A binder for this site on gluconate 2-dehydrogenase (acceptor) from Hymenobacteraceae faced a problem of mixed chemistry. Aromatic and sulfur-containing side chains lay among charged and polar groups across helices and loops, so a partner had to cover the nonpolar surface without stranding its polar neighbours away from water.

The target sequence was: MALAFGSLLALPAWADSWSATSIQSLKSYLSSEQEALLAEITETILPATNTPGAKDLKIYTFVHKMIADCYEPEVQENVVKGLATAEQLAKQTYAKTFATCDTKQREEILTTMEISIDPNWASFYKLVKDLTLQGYLTSEYYLTNHTNYKMIPGHFYGCVPAPTPQAQLQK

The starting design was a helical minibinder of 83 residues: SFFEYILGMIFELIQLAKGASEEEKREYFEIAYNLIKILTKRPKNAKKVKEILKEAKKELGPEEQKEVDKMINYVEEVEKKNQ

Predicted starting complex, target first:
């Protein structure tokens, strides 16, 4: 038996907040509508293919929490404004919500923000893109499929838990 | 807080390197380093990030300690720029 290797290392006292329960609820930084829009933007950046997309992996939750907890208020405010801008561009350009735009229309909206001379638009896009990619790289899906990472029940699940297995849904 | 959850993830990634292949070790360290860069965008977070890195270093072999020292040096440079 690997008892010496099966025991958990003694953690520092401040580590008690590392459990999965420390991420169980969001403070209400974004409205549900704003978070739904963020989810669609992350899916446009990292779409489902033969691998899960950003929505399936719930990467928008990682992006939301990182901005809420790890960035300064002016960045947080620029994200709220950037979400509103993305919706306004969808309305003005296509008479749609962002969610009802097709993939090419969504990409054109995000490109407009990326290449804008307004640095707030460009910084919004760059931040969301960078955090979307980081959320993927720290997801349970990525770690278990690209490393020998093993989920430890009740302890760590990666920064974004893997989606429910599809076999369960087919029954 | 989510900040503290990310500190825990950094610590665990570093500990996972202890038994990993060279390829997996590089991956764990790169992910940890990217998270450190994000957290230290707020310079006030640098002290706690350094504390976790020093703690994570304690039971590593010499090669892994060198990689963690690079992370500590990065955080110390961020602190210097904000003094």
């Amino acid at each position: 038996m690997a008892l010496a290797f099966g025991s958990l290392l003694a953690l520092p006292a401040w580590a008690d907040s590392w459990s999965a329960t420390s991420i169980q609820s969001l403070k209400s930084y974004l409205s549900s509508e704003q978070e739904a829009l963020l989810a669609e933007i992350t899916e446009t950046i990292l779409p489902a293919t033969n691998t899960p997309g950003a929505k399936d992996l719930k990467i928008y939750t990682f992006v939301h929490k990182m901005i809420a907890d790890c960035y300064e208020p002016e960045v947080q405010e620029n994200v709220v404004k950037g979400l509103a801008t993305a919706e306004q561009l969808a309305k003005q350009t296509y008479a749609k919500t962002f969610a009802t735009c097709d993939t090419k229309q969504r990409e054109e909206i995000l490109t407009t923000m990326e290449i804008s001379i307004d640095p707030n638009w460009a910084s919004f896009y760059k931040l969301v893109k960078d955090l979307t990619l980081q959320g993927y790289l720290t997801s349970e899906y990525y770690l278990t499929n690209h490393t020998n990472y093993k989920m430890i029940p009740g302890h760590f699940y990666g920064c974004v838990p893997a989606p429910t297995p599809q076999a369960q849904l087919q029954k | 807080s989510f900040f503290e959850y990310i500190l825990g993830m950094i610590f665990e990634l570093i500990q996972l390197a202890k038994g990993a292949s060279e390829e997996e070790k590089r991956e764990y360290f790169e992910i940890a380093y990217n998270l450190i860069k994000i957290l230290t965008k707020r310079p006030k977070n640098a002290k706690k990030v350094k504390e976790i890195l020093k703690e994570a270093k304690k039971e590593l072999g010499p090669e892994e300690q060198k990689e963690v020292d690079k992370m500590i040096n990065y955080v110390e440079e961020v602190e210097k720029k904000n003094q």

All structures and effects on binding described here came from a model that predicts structure, and none from an experiment. In each round, a script mutated the binder, always working from the best design so far.

Round 1 combined Phe2Val + Glu27Ile + Arg42Met. Phe2, in helix 1, lay against target Ile23, Phe62, Lys65, Met66 and Asp69. Glu27, in helix 2, hydrogen-bonded to target Tyr142, and the loop residue Arg42 formed a salt bridge with target Glu72. The variant was expected to be a much weaker binder. In a shifted pose, Val2 reached only target Lys65 and Asp69, and both polar links were gone. Any of these losses could have contributed.

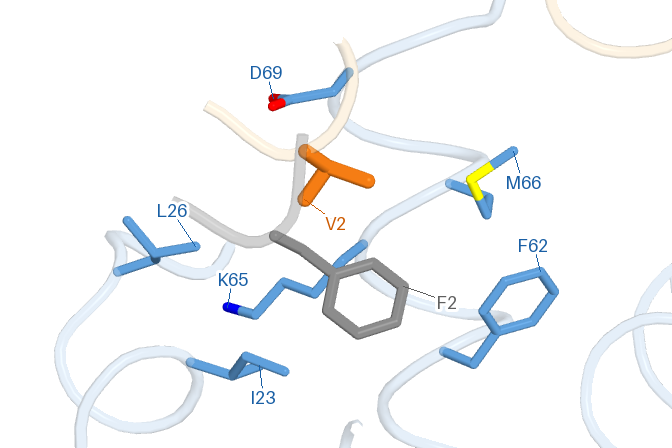
Phe2Val is shown with the old side chain in gray, the new one in orange and target residues, including Phe62, Lys65 and Asp69, in blue. Only one of the repeated predictions is pictured each time, with dashes for its possible hydrogen bonds; the text follows the consensus of the predictions, so the two can differ.

Round 2 tried Phe2Asp + Arg42Trp, replacing the ring beside target Phe62 and the charge paired with target Glu72. A far weaker binder was expected, and the complex could not be modelled reliably. A carboxylate probably suited neither the nonpolar patch nor nearby target Asp69, although the tryptophan may also have mattered.

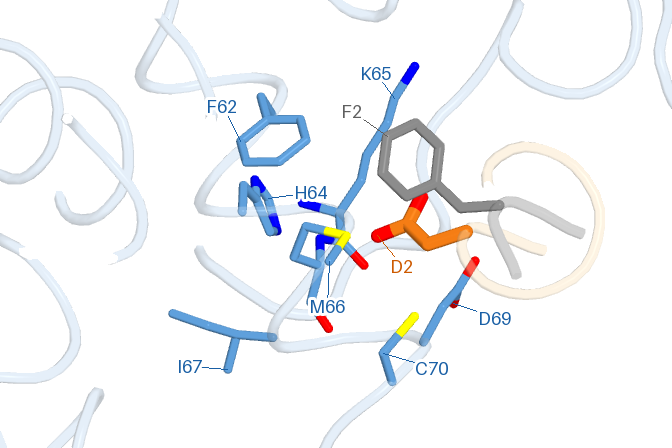
Phe2Asp is laid onto the earlier design's pose, near target Phe62, Met66 and Asp69.

Round 3 made Phe2Tyr alone, adding a hydroxyl to the ring that rested on target Phe62 and Met66. This design was expected to be a weaker binder. Tyr2 nevertheless kept the old contacts, reached target Leu26 and hydrogen-bonded to the backbone of target Cys159, so its contacts did not explain the decline.

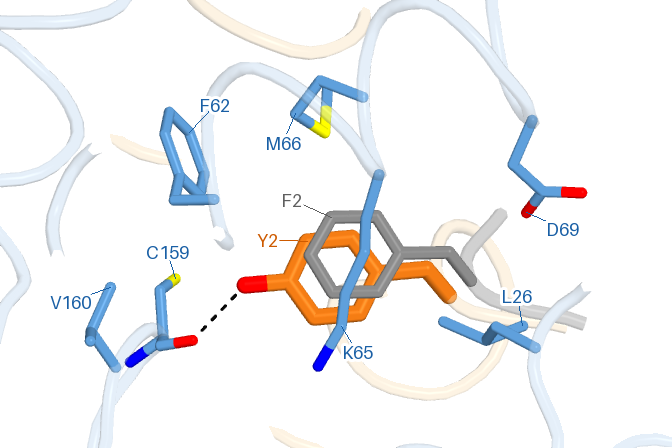
Phe2Tyr appears among target Leu26, Phe62, Met66 and Cys159.

In round 4, Phe2Lys + Leu35Tyr altered the same ring along with a helix 2 leucine that met target Gln134 and Thr138. The expectation was a much weaker binder, with no dependable placement on the target. Burying a charge or crowding helix 2 could have been responsible.

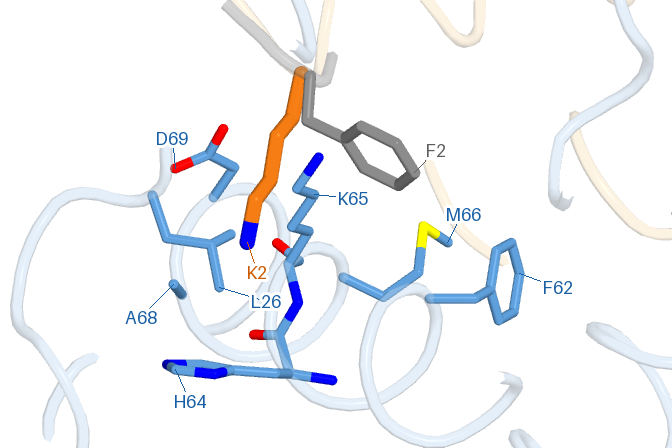
Phe2Lys is superimposed on the earlier design's pose, beside target Phe62, Lys65 and Asp69.

Round 5 introduced Met9Lys in helix 1, where methionine had touched target Gly158. The result was expected to be a stronger binder and became the best design so far. Lys9 only grazed target Thr138 and Tyr149, while binder Glu4 gained packing against target Trp18, and binder Asn34 against target Gln134. An amine may have suited the nearby hydroxyl groups, but such light contact left the reason uncertain.

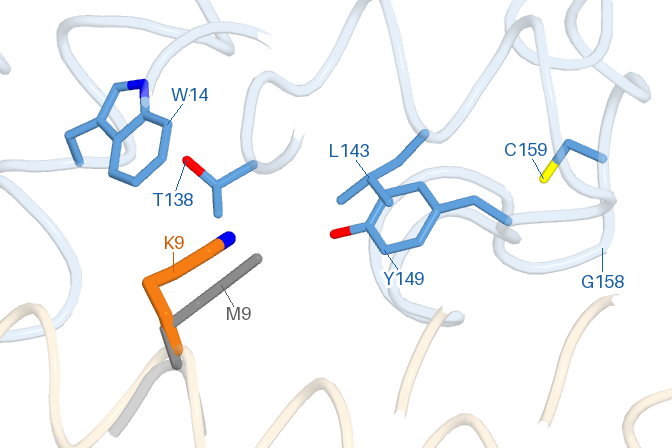
Met9Lys is drawn with target Thr138, Tyr149 and Gly158.

Round 6 added Phe2Leu + Tyr5Arg + Asn34Trp to the Lys9 design. Phe2 still lay on the patch around target Phe62, Tyr5 brushed target Trp18, and Asn34 met target Gln134. This combination was expected to be a far weaker binder. No trustworthy pose emerged, and the removal of aromatic surface from helix 1 could not be separated from the added bulk on helix 2.

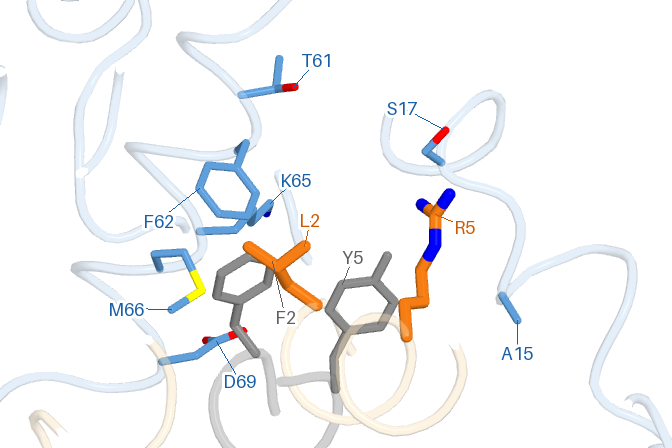
Phe2Leu + Tyr5Arg are shown with target Ser17, Phe62, Met66 and Asp69.

Round 7 trimmed the amino-terminal side chains with Ser1Gly + Glu4Asp. Ser1 had skimmed target Ser22 and Asp69, and Glu4 had leaned on target Trp18. A weaker binder was expected. Gly1 remained marginal, and Asp4 kept a backbone hydrogen bond to that tryptophan but lost the packing, plausibly because it was a methylene shorter.

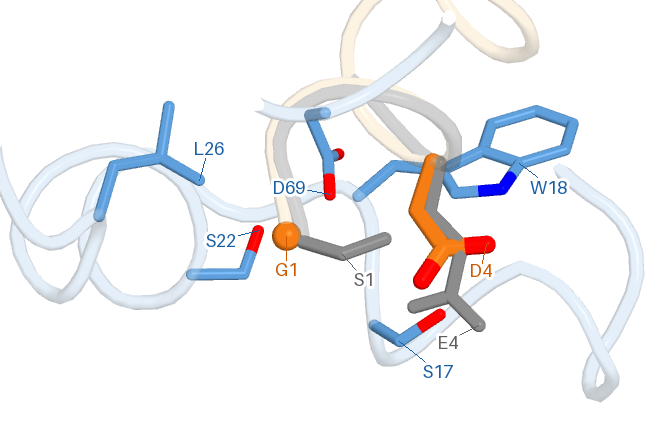
Ser1Gly + Glu4Asp appear near target Ser17, Trp18 and Asp69, with the old binder laid onto the new pose.

Round 8 brought together Phe2Tyr + Ile6Met + Lys41Gln. Phe2 occupied its usual patch, Ile6 touched target Met66 from the next helical turn, and Lys41 in helix 2 lay against target Tyr71. Expected to be a stronger binder, this variant was carried forward. The pose shifted, Tyr2 reached target Leu26, Met6 spanned target Phe62 and Met66, and Gln41 stayed on target Tyr71. Binder Lys9 and Glu12 also gained contacts with target Tyr149. Since tyrosine alone had been unfavorable in the starting design, its effect may have depended on its neighbours, or the other mutations may have outweighed it.

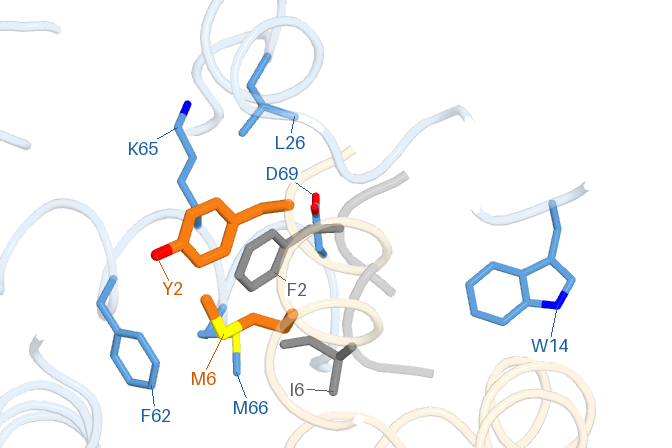
Phe2Tyr + Ile6Met are drawn beside target Leu26, Phe62 and Met66.

Round 9 placed Asn45Phe in helix 3, at a residue barely in reach of target Asp69 and Cys70. The mutant was expected to be a weaker binder. Phe45 settled on target Cys70, but the pose moved, and binder Phe3 lost its backbone hydrogen bond to target Asp69 while binder Leu35 left target Phe62 and Gln134. The new contact apparently cost more than it supplied.

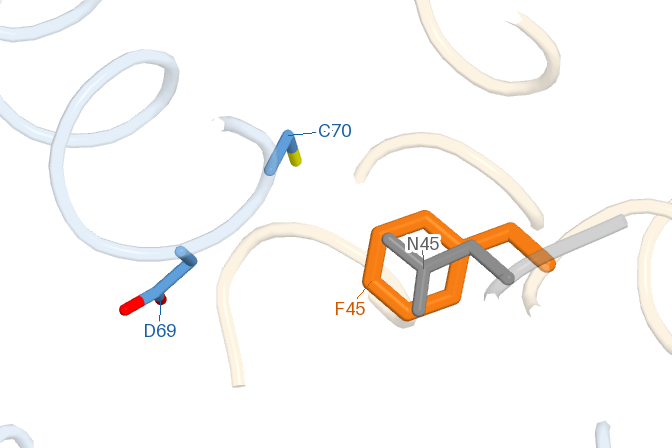
Asn45Phe is shown next to target Asp69 and Cys70.

Round 10 tested Ala20Val + Tyr28Arg + Lys48Arg. Ala20 had no lasting contact and Lys48 grazed target Trp14, whereas Tyr28 in helix 2 packed against target Leu143 and hydrogen-bonded to target Thr147. The model pointed to a weaker binder. Arg28 scarcely reached the threonine and the other mutated positions gained nothing, which suggested that the lost ring and hydroxyl mattered most.

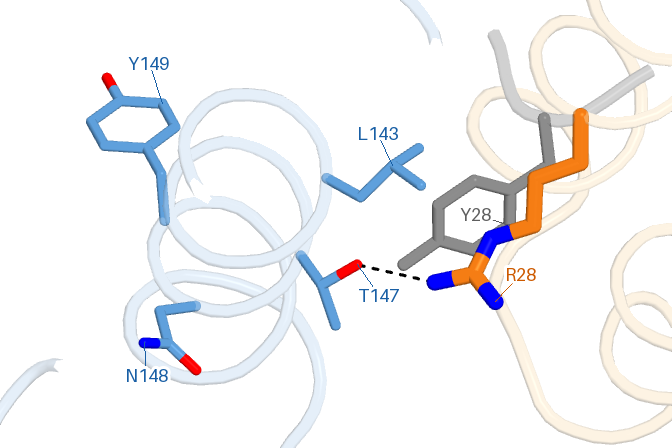
Tyr28Arg appears with target Leu143, Thr147 and Tyr149.

In round 11, Ser21Ile + Asn45Thr changed a loop serine with no regular partner and the asparagine bordering target Asp69 and Cys70. The pair was expected to give a weaker binder. Ile21 found target Pro163 in a shifted pose, and Thr45 made no persistent contact, leaving the cause unclear.

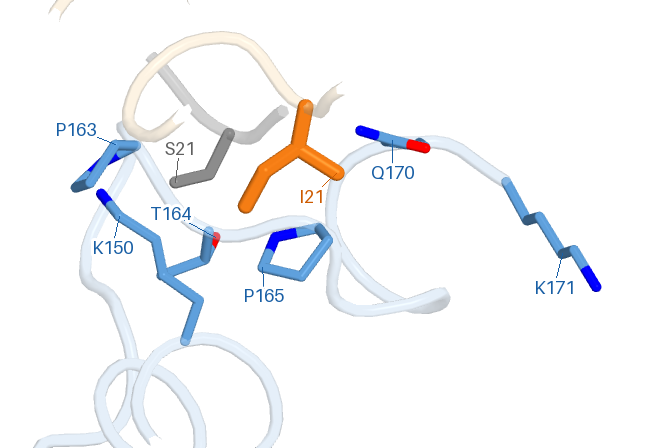
Ser21Ile is drawn near target Pro163, Thr164 and Pro165.

Round 12 comprised Leu16Met + Glu27Arg + Lys50Leu. Leu16 rested on target Tyr149, Glu27 hydrogen-bonded to target Tyr142, and Lys50 had no stable contact. The variant was expected to bind about equally well and was not retained. Met16 kept the leucine's partner, while Arg27 bonded to the backbone of target His146, perhaps an even exchange.

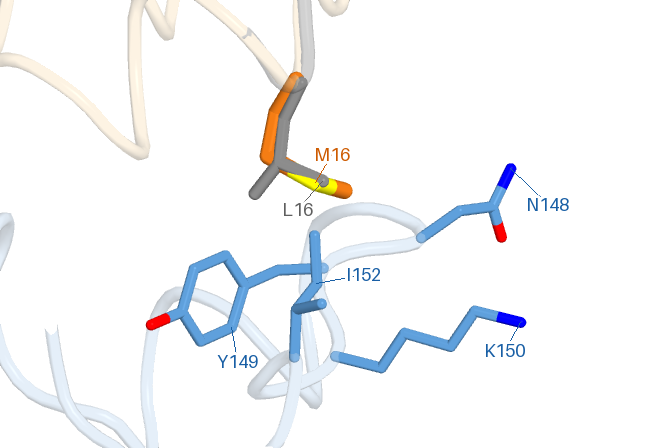
Leu16Met is shown by target Tyr149 and Ile152, with the old binder laid onto the new pose.

Round 13 examined Tyr2Ile, removing the ring that contacted target Leu26, Phe62, Lys65 and Met66. A weaker binder was expected from this single mutation. Ile2 touched target Lys65, Met66 and Asp69 but missed Leu26 and Phe62, suggesting that a short, branched side chain could not span the patch.

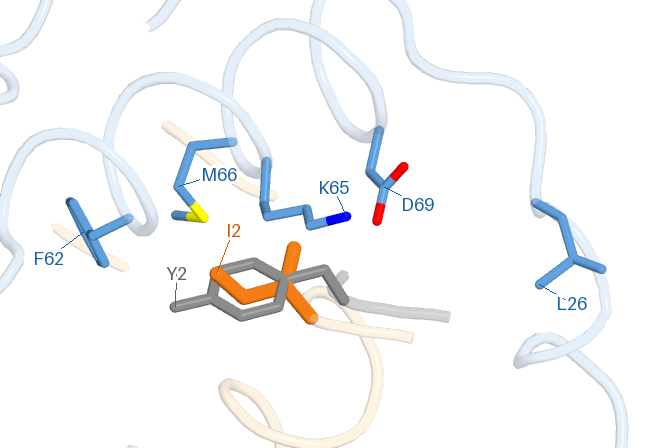
Tyr2Ile appears among target Leu26, Phe62, Lys65 and Met66.

Round 14 made Glu12Met in helix 1, where glutamate hydrogen-bonded to target Tyr149 and packed against it and target Phe156. The design was expected to be a weaker binder. Met12 kept only the phenylalanine contact, and binder Lys9 and Tyr28 lost their hydrogen bonds to target Tyr149 and Thr147, respectively. The carboxylate probably helped organize a polar network along this target loop.

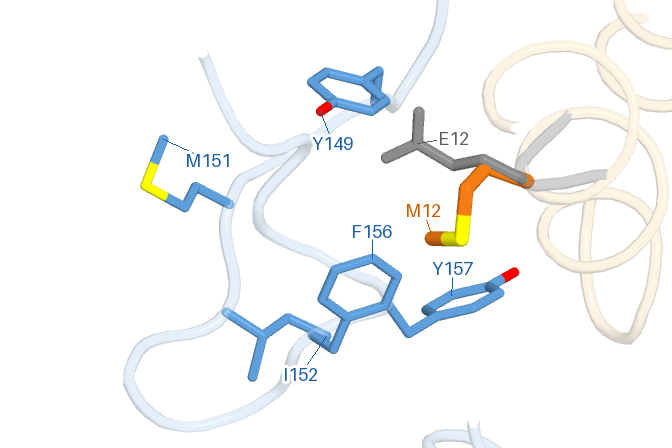
Glu12Met is drawn with target Tyr149, Ile152 and Phe156.

Round 15 applied Tyr2Phe + Leu39Pro + Gln41Lys. Tyr2 covered the patch around target Phe62, Leu39 met target Met66 and Cys70, and Gln41 touched target Tyr71. The outcome was a design expected to be a much weaker binder, with no convincing pose. Because the other mutations restored starting residues, suspicion fell on proline, which lacks the amide hydrogen needed within a helix.

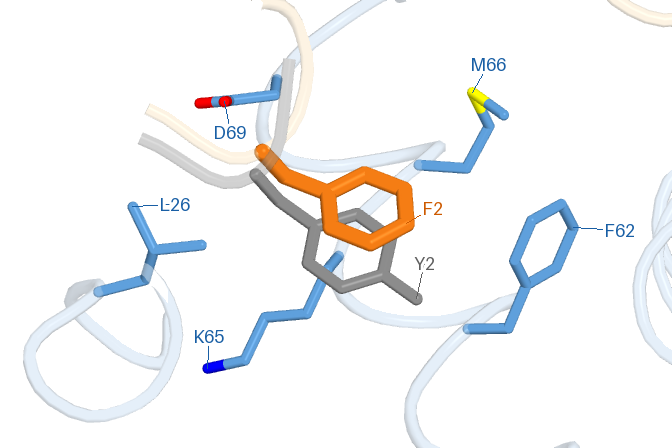
Tyr2Phe is shown beside target Leu26, Phe62 and Met66.

Round 16 paired Ile10Thr + Leu39Met. Ile10 in helix 1 had no consistent target contact, while Leu39 in helix 2 lay against target Met66 and Cys70. A stronger binder was expected, and both mutations were kept. Thr10 remained out of steady contact, Met39 packed only against the cysteine, and binder Glu4 regained a backbone hydrogen bond to target Trp18. A subtle change in seating was possible, but neither mutation could be credited alone.

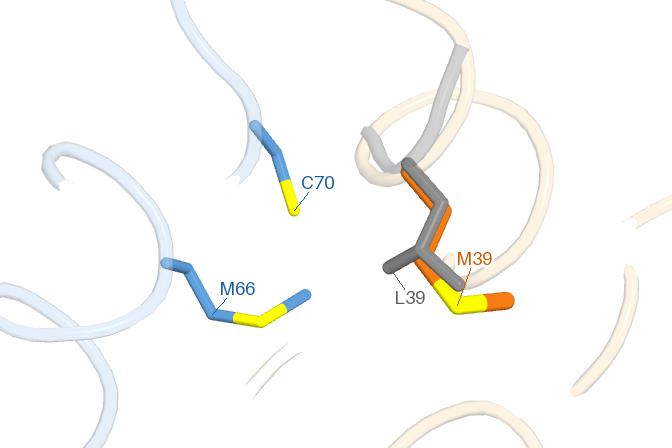
Leu39Met appears with target Met66 and Cys70.

Round 17 tried Leu13Ile + Leu16Met + Glu27Arg, at residues touching target Leu143, Tyr149 and Tyr142, respectively. Neither a stronger nor a weaker binder was expected, and the best design so far stood. Ile13 and Met16 preserved their partners, and Arg27 again bonded to the backbone of target His146, consistent with some tolerance at these positions.

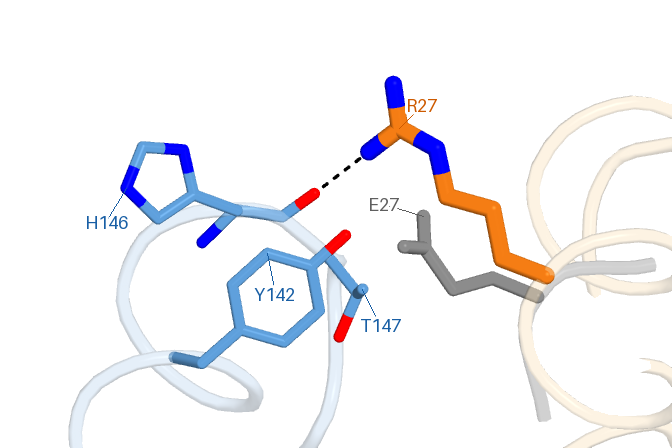
Glu27Arg is drawn near target Tyr142, His146 and Thr147.

Round 18 combined Met6Ile + Glu22Lys + Met39Pro. Met6 had bridged target Phe62 and Met66, Glu22 lacked a steady partner, and Met39 touched target Cys70. The variant was expected to be a far weaker binder and could not be placed with confidence. Proline in helix 2 was again a likely cause, although losing the reach of Met6 may have contributed.

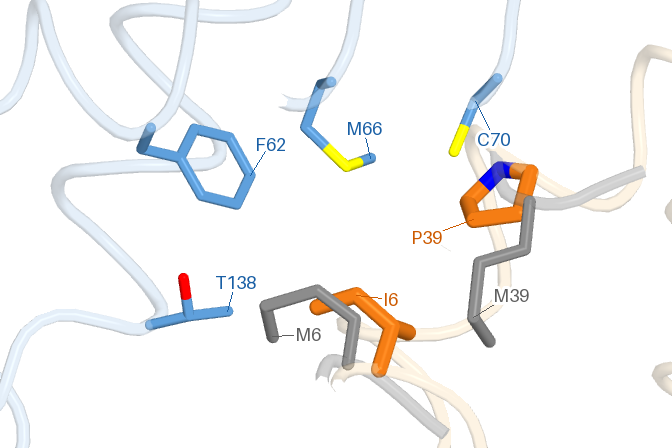
Met6Ile + Met39Pro are shown with target Phe62, Met66 and Cys70.

The best design overall came from round 16 and carried Phe2Tyr + Ile6Met + Met9Lys + Ile10Thr + Leu39Met + Lys41Gln. Its interface was modelled with confidence, and it was expected to be a much stronger binder than the starting design.

Its sequence was: SYFEYMLGKTFELIQLAKGASEEEKREYFEIAYNLIKIMTQRPKNAKKVKEILKEAKKELGPEEQKEVDKMINYVEEVEKKNQ

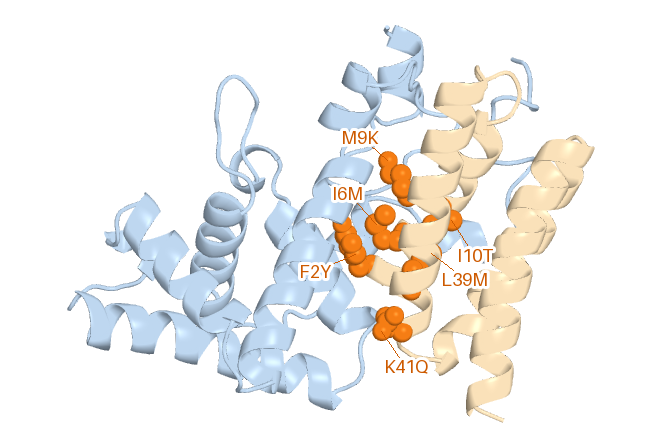
The whole final complex is shown with the target in pale blue, the binder in pale orange and the side chains that differ from the start as orange spheres.

Taken together, the predictions favored a binder that covered target Phe62 and Met66 with an aromatic ring at position 2, supported in the best design by nonpolar Met6, Leu35 and Ile38, with Met39 on neighbouring target Cys70. Toward target Thr138, Thr147 and Tyr149, they favored side chains capable of hydrogen bonding: lysine at binder position 9, glutamate at 12 and, less certainly, tyrosine at 28. Binder positions 13 and 16 accepted similar nonpolar residues, and 27 accepted either charge. The predictions disfavored isoleucine at position 2, methionine at 12 and phenylalanine at 45. On the evidence of combined mutations, they also argued against other aliphatic or charged residues at position 2, shortening the side chains at 1 and 4, and proline at 39.